User: The target is an HPr family phosphocarrier protein from Bacillaceae: MKVIQSKSFTYKEPINLEKVYQLFNKVKSYQSNLFLCKNGLFTKGKTLVSLVSFFLTLRKGDSFVLILEGIDADQAVEVLADF

The starting antibody Fv is: VH: QVQLVQSGAEVKKPGSSVKVSCKASGGSIRNSIIGWVRQAPGQGLEWVGSVITVYGMANYARKFQGRVTITADKSSNIAYMELTSLRFEDTAVYYCARSALEYEGGRYYPLDDGFDVWGQGTTVTVSS VL: QSALTQPPSASGSPGQSVTISCTGTYNDVERFDDVSWYQQHAGKVPKLMIFEDSKRPSGVPDRFSGSKSGNTASLTVSGLQAEDEADYYCSSYGDTILYEVFGGGTKLTVL

The predicted pose of the binder on its target:
Amino acid sequence: MKVIQSKSFTYKEPINLEKVYQLFNKVKSYQSNLFLCKNGLFTKGKTLVSLVSFFLTLRKGDSFVLILEGIDADQAVEVLADF
Amino acid sequence: QVQLVQSGAEVKKPGSSVKVSCKASGGSIRNSIIGWVRQAPGQGLEWVGSVITVYGMANYARKFQGRVTITADKSSNIAYMELTSLRFEDTAVYYCARSALEYEGGRYYPLDDGFDVWGQGTTVTVSS
Amino acid sequence: QSALTQPPSASGSPGQSVTISCTGTYNDVERFDDVSWYQQHAGKVPKLMIFEDSKRPSGVPDRFSGSKSGNTASLTVSGLQAEDEADYYCSSYGDTILYEVFGGGTKLTVL
Repeated sequence: MKVIQSKSFTYKEPINLEKVYQLFNKVKSYQSNLFLCKNGLFTKGKTLVSLVSFFLTLRKGDSFVLILEGIDADQAVEVLADF
Repeated sequence: QVQLVQSGAEVKKPGSSVKVSCKASGGSIRNSIIGWVRQAPGQGLEWVGSVITVYGMANYARKFQGRVTITADKSSNIAYMELTSLRFEDTAVYYCARSALEYEGGRYYPLDDGFDVWGQGTTVTVSS
Repeated sequence: QSALTQPPSASGSPGQSVTISCTGTYNDVERFDDVSWYQQHAGKVPKLMIFEDSKRPSGVPDRFSGSKSGNTASLTVSGLQAEDEADYYCSSYGDTILYEVFGGGTKLTVL
């Protein structure tokens, strides 16, 4: 059974590309899909380019949501705890 | 029990746009996936797109990408489907349908997979 | 073109059993997951008959049963009755619950 987990964030500092790369690699090891959502606009985080592109659209103070959907989302969401 | 009531029939010219509404009663659409499925005359069911209402997160069938926008207004309990650049082949009955999500333990999951509640359909006719 | 393949028609006599197949594919976008079946009488809205491959919603008779093995799902209608004459559609999720695909439909005729 697929489940949906999410975590909300406030963008405070310019994104560290190494941190985005680490997020991509950690999530990639799970079967869950990563989605990135700001103001109702969402991007599927299937590729590193899509993740980088999403974070480059953010400005200080923006709220955004990272969403994990899949059979292992309960485990995959733990990747977001350090992000 | 949730019921879905759609807006009335539309007759449109090629190149124009249509926005179909889908109002829920007897329950909130907040914990739902609202799907839009169309059926051209004499044809089968075709998925257009869906939205997870709590996030406003939508996805669309590839053939509609760029022409369709699906949204949900949780406060009014109404979902919408807008289809632009209408063509003759867009003539169809457009259904909205609901799949329920349960929220438990900080997560959402389908209560019953599949679309268990359907609107009555909205006929959109594209004619010059 | 549908990614789920159904026979265009099926038929049976009252009291017999009829099985309708639904064959899917697996790739990065399309998966054959959580198959549902819908019944649609002429001029009516679709009705959910089977979900999660084999489960029945409340109020659906147990003579409707679903199964899935590999890339093929089946809807079996036993004890066929005249009111079972309808179009039947399978559907499945893709790589996410925000991607869904329907089969082309099967017209079931009761002879």

Where do they meet?

Reply: Mainly on the target's strands. I number each chain sequentially, marking heavy residues H: and light residues L:, with no prefix for the target. CDR-H2 covers a hydrophobic patch around F35, F42 and I67, CDR-H3 runs along V3 to Q5, and CDR-L3 reaches K2, N33, K44 and E69. All structures and binding effects here are computed, not measured.

User: What does H:L101->T + H:Y109->F + L:D33->E do?

Reply: It is predicted to destabilize the complex. Originally H:L101 grazes I4, H:Y109 brushes K2 and V3, and L:D33 forms a salt bridge with K2. The longer glutamate might misalign that bridge, but the variant has no reliable pose to show which mutation matters.

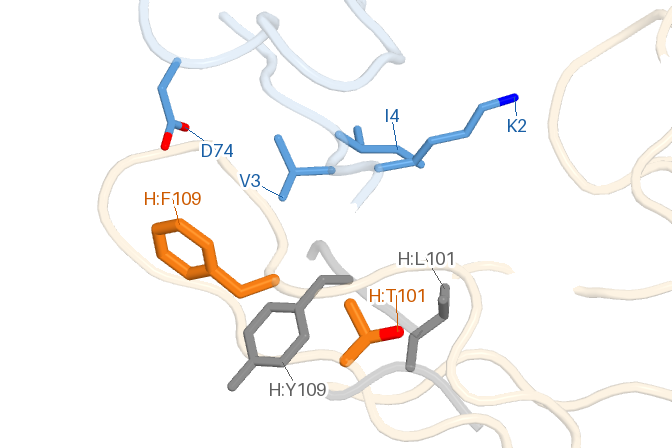
H:Y109->F and H:L101->T near K2, V3, I4 and D74, with old side chains gray, new ones orange and target residues blue. The close-ups each come from a single predicted structure, whose polar contacts are dashed; only those that persist from model to model count as bonds in the text.

User: And H:Y55->P + H:G106->S?

Reply: The modelled interface deteriorates sharply. H:Y55 lies against I4, S6 and I67 and hydrogen-bonds to S6, while H:G106 just reaches Q5. Proline lacks tyrosine's hydroxyl, and serine restricts a flexible backbone. Either could contribute, since the variant cannot be placed with confidence. The starting design stays.

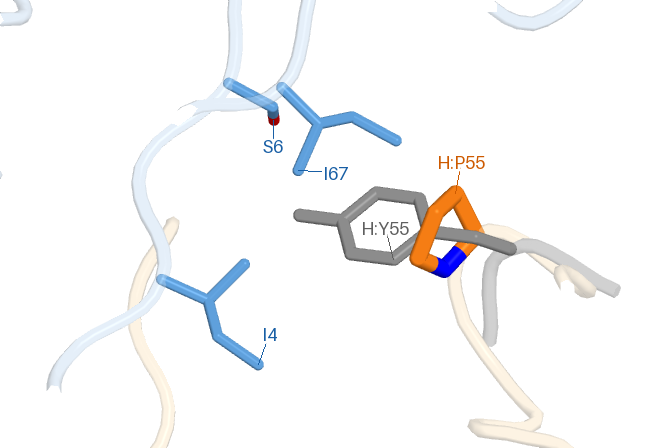
An overlay of H:Y55->P beside I4, S6 and I67.

User: What about H:Y103->N?

Reply: This is expected to enhance affinity greatly, and it becomes the best design so far. Neither residue at this CDR-H3 position touches the target consistently. Elsewhere, L:D95 gains a salt bridge with K46, so the effect may be indirect; local contacts don't explain it.

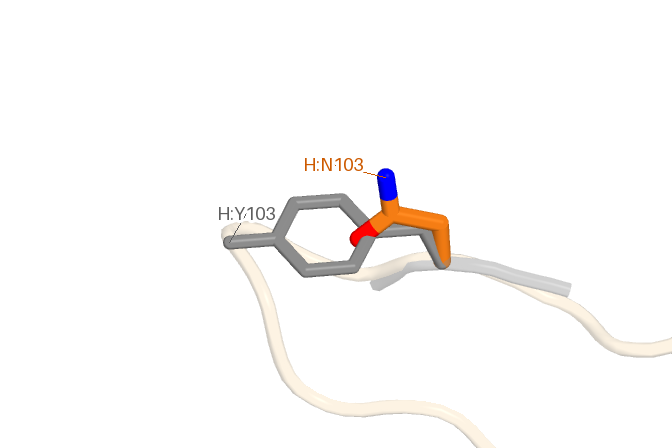
H:Y103->N, with no target residue near enough to draw.

User: How does H:Y55->P + H:M57->V + H:Y109->K fare?

Reply: It is predicted to stabilize the complex, and all three mutations are carried forward. H:P55 rests on V65, giving up tyrosine's contacts with I4, S6 and I67. H:V57 keeps methionine's F42 and I67, drops F35, and adds C37 and V65. H:K109 lies against M1, as the tyrosine does in the preceding design.

H:G106 also gains hydrogen bonds to S6, including one between backbones, and H:N59 recovers contact with F42, while L:D95 loses K46. Compact CDR-H2 side chains may let CDR-H3 settle against the strand, though no single mutation can take the credit. Proline evidently can fit here, which casts suspicion on H:G106->S in the earlier pair.

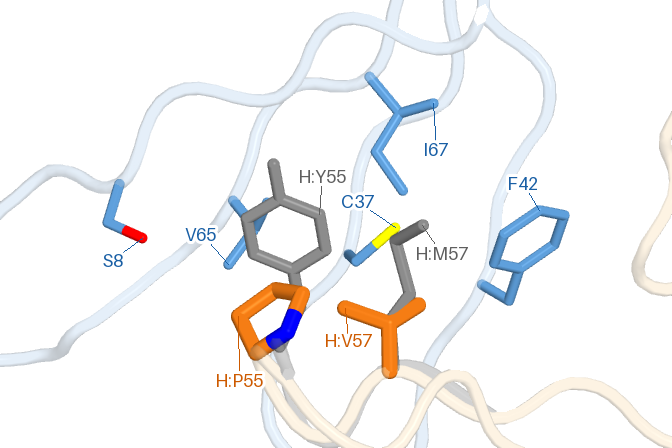
An overlay of H:M57->V and H:Y55->P among S8, C37, F42, V65 and I67.

User: What happens with H:A58->V + H:G106->I + L:L98->V?

Reply: The combination is predicted to be highly damaging, with no dependable pose. Beforehand, H:A58 skims F42, L:L98 sits against it, and H:G106 bonds to S6 through its backbone. A branched isoleucine could obstruct that close approach, although its effect isn't isolated.

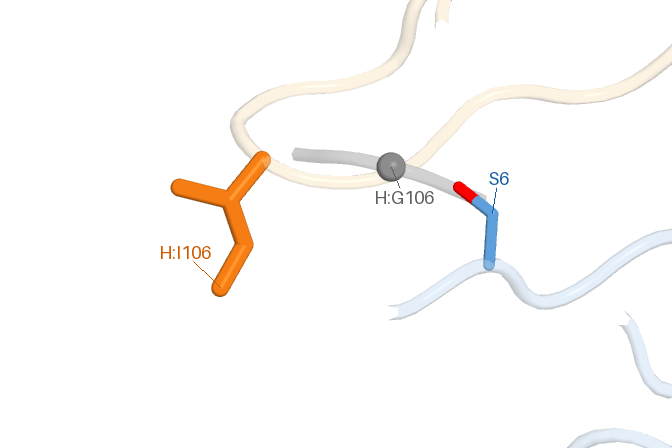
An overlay of H:G106->I next to S6.

User: And H:A58->P + L:D34->I + L:T96->S?

Reply: This variant is expected to reduce affinity. H:P58 meets G40, whereas alanine only brushes F42, and neither L:D34 nor L:I34 holds a steady contact. L:S96 preserves threonine's packing with F35 and F42 and its hydrogen bond to E69, but L:D95 loses F35. That loosening may contribute.

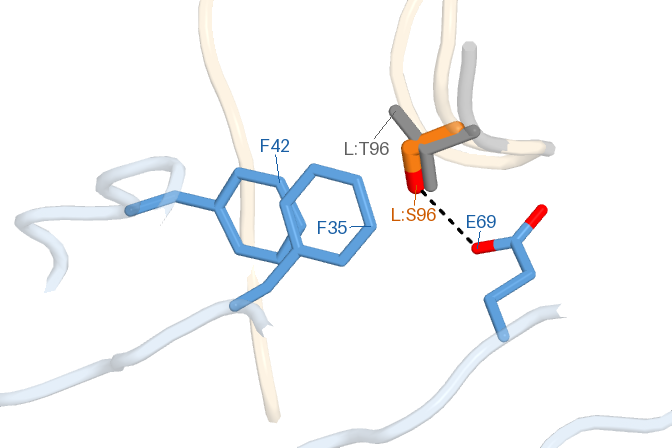
L:T96->S with F35, F42 and E69.

User: What of H:G106->L + H:R107->N + L:T96->F?

Reply: It is predicted to destabilize the complex severely, leaving the new contacts uncertain. Leucine may crowd the H:G106 bonds to S6. H:R107 stretches along V3 and Q5 to a salt bridge with D74, which neutral asparagine cannot make. Phenylalanine lacks the hydroxyl that L:T96 offers E69.

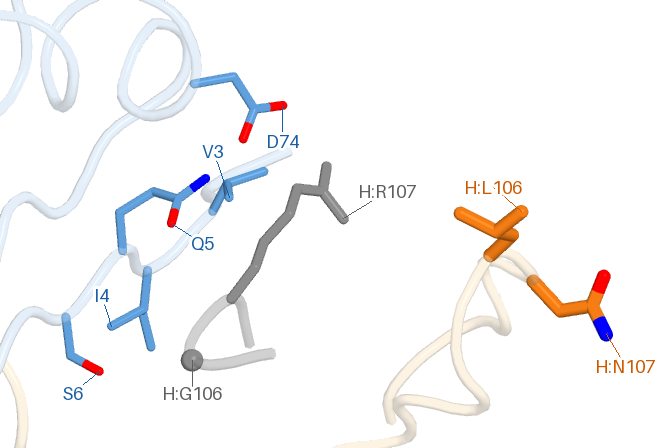
An overlay of H:R107->N and H:G106->L along V3 to S6 and D74.

User: How about H:P55->M + H:A58->Y?

Reply: A large reduction in affinity is expected. H:P55 against V65 and H:A58 at the edge of F42 both become much bigger. Crowding at CDR-H2 is plausible, but no trustworthy pose emerges to confirm it.

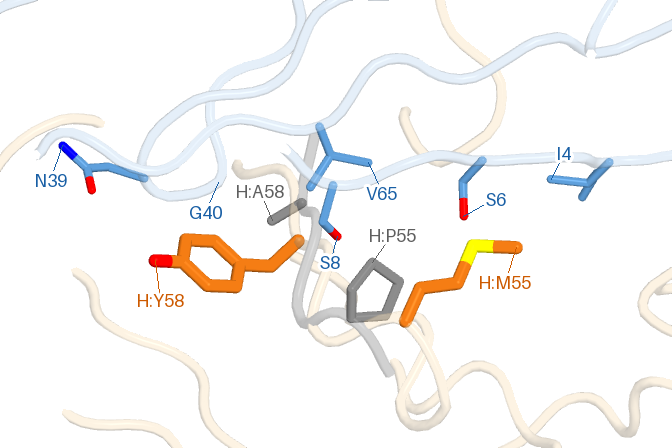
H:P55->M and H:A58->Y near I4, S6, S8, N39, G40 and V65.

User: What does L:Y93->E do alone?

Reply: The modelled interface deteriorates greatly, and the binder's placement becomes unclear. L:Y93 has no lasting target contact, so lost contacts don't account for this. Its ring may support CDR-L3, or the new negative charge may repel E69.

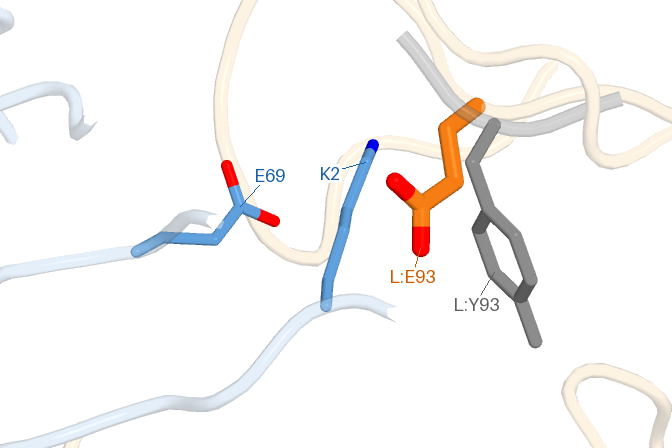
L:Y93->E with K2 and E69.

User: And L:I97->N?

Reply: This mutation is predicted to be very damaging. L:I97 nestles against I4 and E69 and makes a backbone hydrogen bond to E69. Asparagine yields no convincing pose. It is similar in size but polar, suggesting that hydrophobic packing matters here.

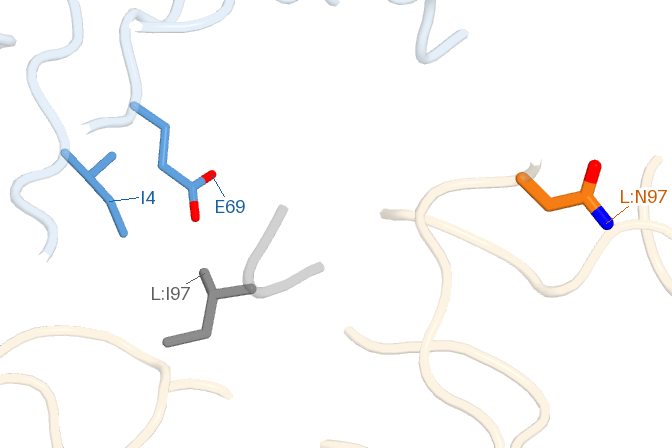
An overlay of L:I97->N beside I4 and E69.

User: What about H:V57->L?

Reply: It is expected to reduce affinity substantially. Leucine retains C37, F42 and I67 but loses V65. Meanwhile, L:T96 comes off F42 and L:Y93 picks up K2. Both side chains are hydrophobic, so the patch seems to prefer valine's shorter shape, branched close to the backbone.

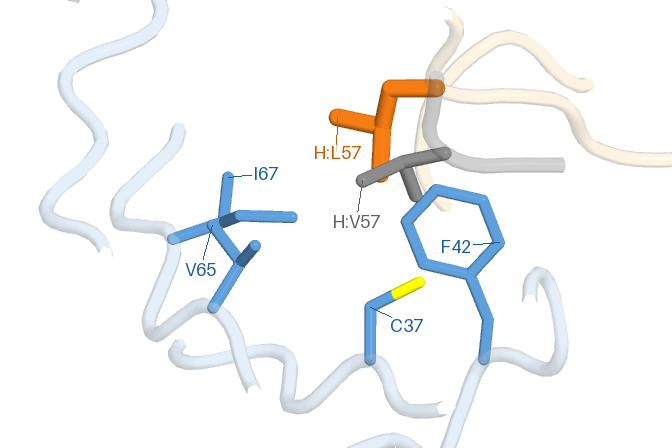
H:V57->L among C37, F42, V65 and I67.

User: How does H:P55->E + L:D28->G + L:I97->T do?

Reply: Strong destabilization of the complex is predicted, without a settled pose. Glutamate puts a charge where H:P55 meets nonpolar V65. L:D28, in CDR-L1, has a backbone hydrogen bond to K44 and a salt bridge with K46, and glycine cannot keep the latter. Threonine offers I4 less hydrophobic surface than L:I97. Any of these could be responsible.

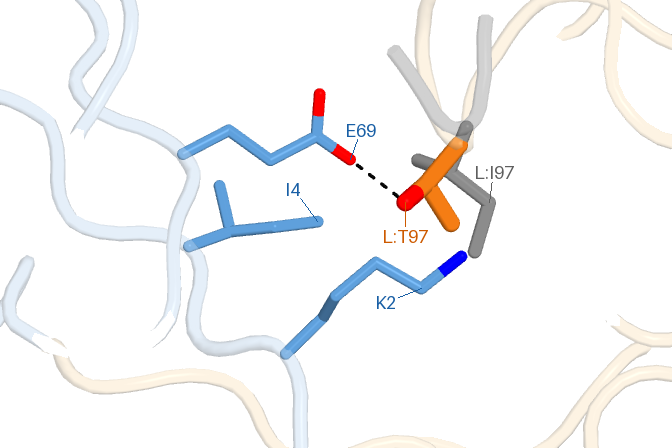
L:I97->T near K2, I4 and E69.

User: And H:N59->T?

Reply: The modelled interface deteriorates markedly. Both residues touch F42, yet H:G106 loses one hydrogen bond to S6. Threonine's branching may shift how the binder sits, so that a CDR-H2 mutation is felt in CDR-H3.

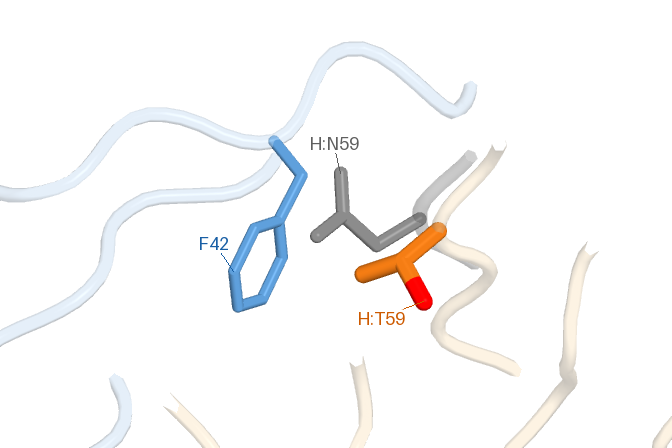
H:N59->T beside F42.

User: What comes of H:R107->K + H:Y108->A?

Reply: The pair is predicted to be severely damaging, and its position on the target is unresolved. Lysine keeps the charge but may not reproduce arginine's fit along V3, Q5 and D74. H:Y108 both packs against I4 and pairs with its backbone; alanine removes the ring that may steady this arrangement.

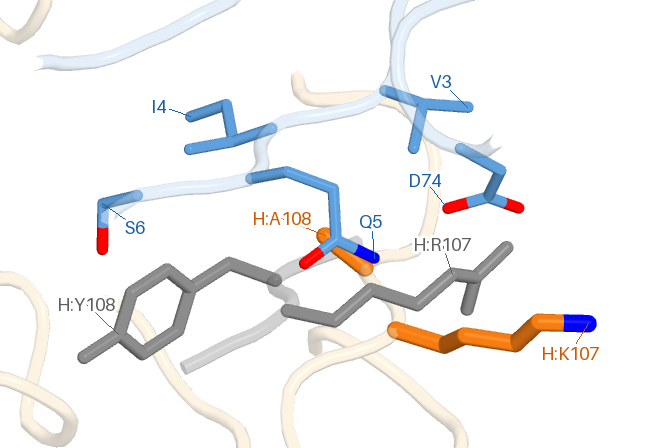
H:Y108->A and H:R107->K along V3 to S6 and D74.

User: How about H:G106->N + H:R107->K + H:K109->R?

Reply: Affinity is expected to fall steeply. The original residues engage S6, the V3, Q5 and D74 group, and M1, respectively; their replacements cannot be reliably located. Charges are conserved, which points toward shape or backbone flexibility.

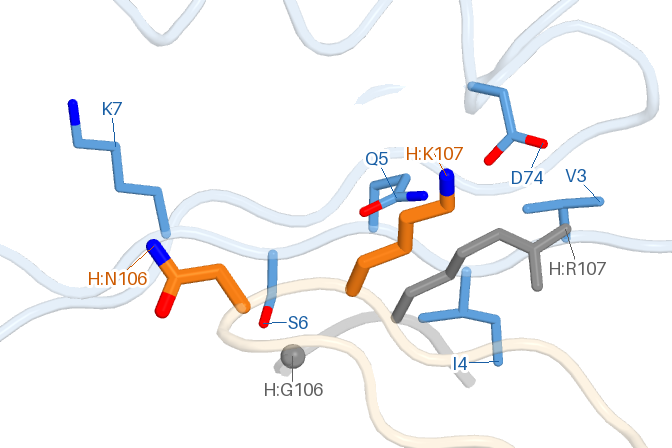
H:R107->K and H:G106->N beside V3 to K7 and D74.

User: And H:Y108->N?

Reply: It is predicted to destabilize the complex greatly, with no clear binding mode. Asparagine could in principle keep the backbone hydrogen bond to I4, so the tyrosine ring itself probably matters, whether by covering I4 or by bracing the loop.

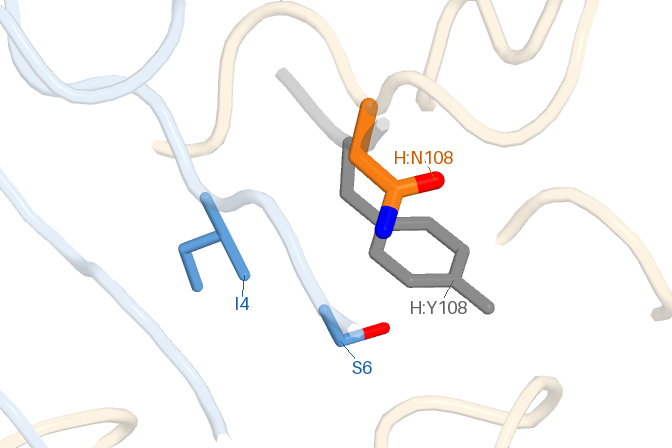
H:Y108->N near I4 and S6.

User: What does H:I52->L + H:D112->H do?

Reply: The modelled interface improves, and both mutations are kept. Neither the CDR-H2 position nor the CDR-H3 one makes a persistent target contact, before or after. Loop shape or the removal of a negative charge could be involved, but the contacts give no explanation.

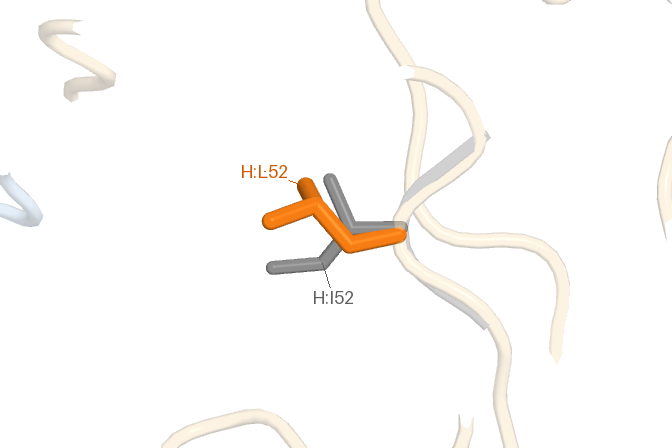
H:I52->L, with no target residue within drawing range.

User: Which design is best overall?

Reply: The one carrying H:I52->L + H:Y55->P + H:M57->V + H:Y103->N + H:Y109->K + H:D112->H. Its interface is confidently modelled, and it is expected to enhance affinity greatly over the start.

Its sequence is: VH: QVQLVQSGAEVKKPGSSVKVSCKASGGSIRNSIIGWVRQAPGQGLEWVGSVLTVPGVANYARKFQGRVTITADKSSNIAYMELTSLRFEDTAVYYCARSALENEGGRYKPLHDGFDVWGQGTTVTVSS VL: QSALTQPPSASGSPGQSVTISCTGTYNDVERFDDVSWYQQHAGKVPKLMIFEDSKRPSGVPDRFSGSKSGNTASLTVSGLQAEDEADYYCSSYGDTILYEVFGGGTKLTVL

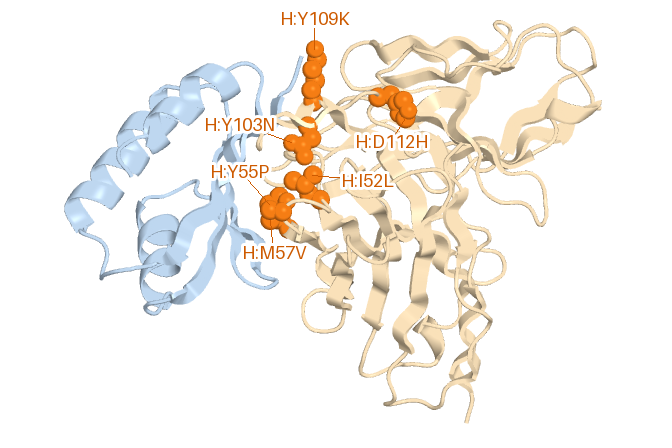
The whole final complex, with the target pale blue, the binder pale orange and side chains that differ from the start as orange spheres.

User: What does this target want from a binder?

Reply: The predictions favor three features. First is a compact, nonpolar CDR-H2 surface, with H:P55 on V65 and H:V57 among C37, F42, V65 and I67, flanked by H:N59 on F42. Second is a CDR-H3 that pairs with the target's strand, using glycine at H:106 beside S6, arginine at H:107 for D74, and an aromatic H:Y108 over I4. Third is a CDR-L3 of mixed chemistry: acidic L:D95 for K44, a hydroxyl at L:96 for E69, and hydrophobic L:I97 and L:L98 for I4 and F42.

They disfavor asparagine at L:97 or H:108, glutamate at L:93, and even the modest swaps H:V57->L and H:N59->T. Every variant replacing H:G106 or H:R107 is predicted to be very damaging, though always alongside other mutations. Positions without steady target contact also deserve attention, since mutating them can move predicted affinity strongly in either direction.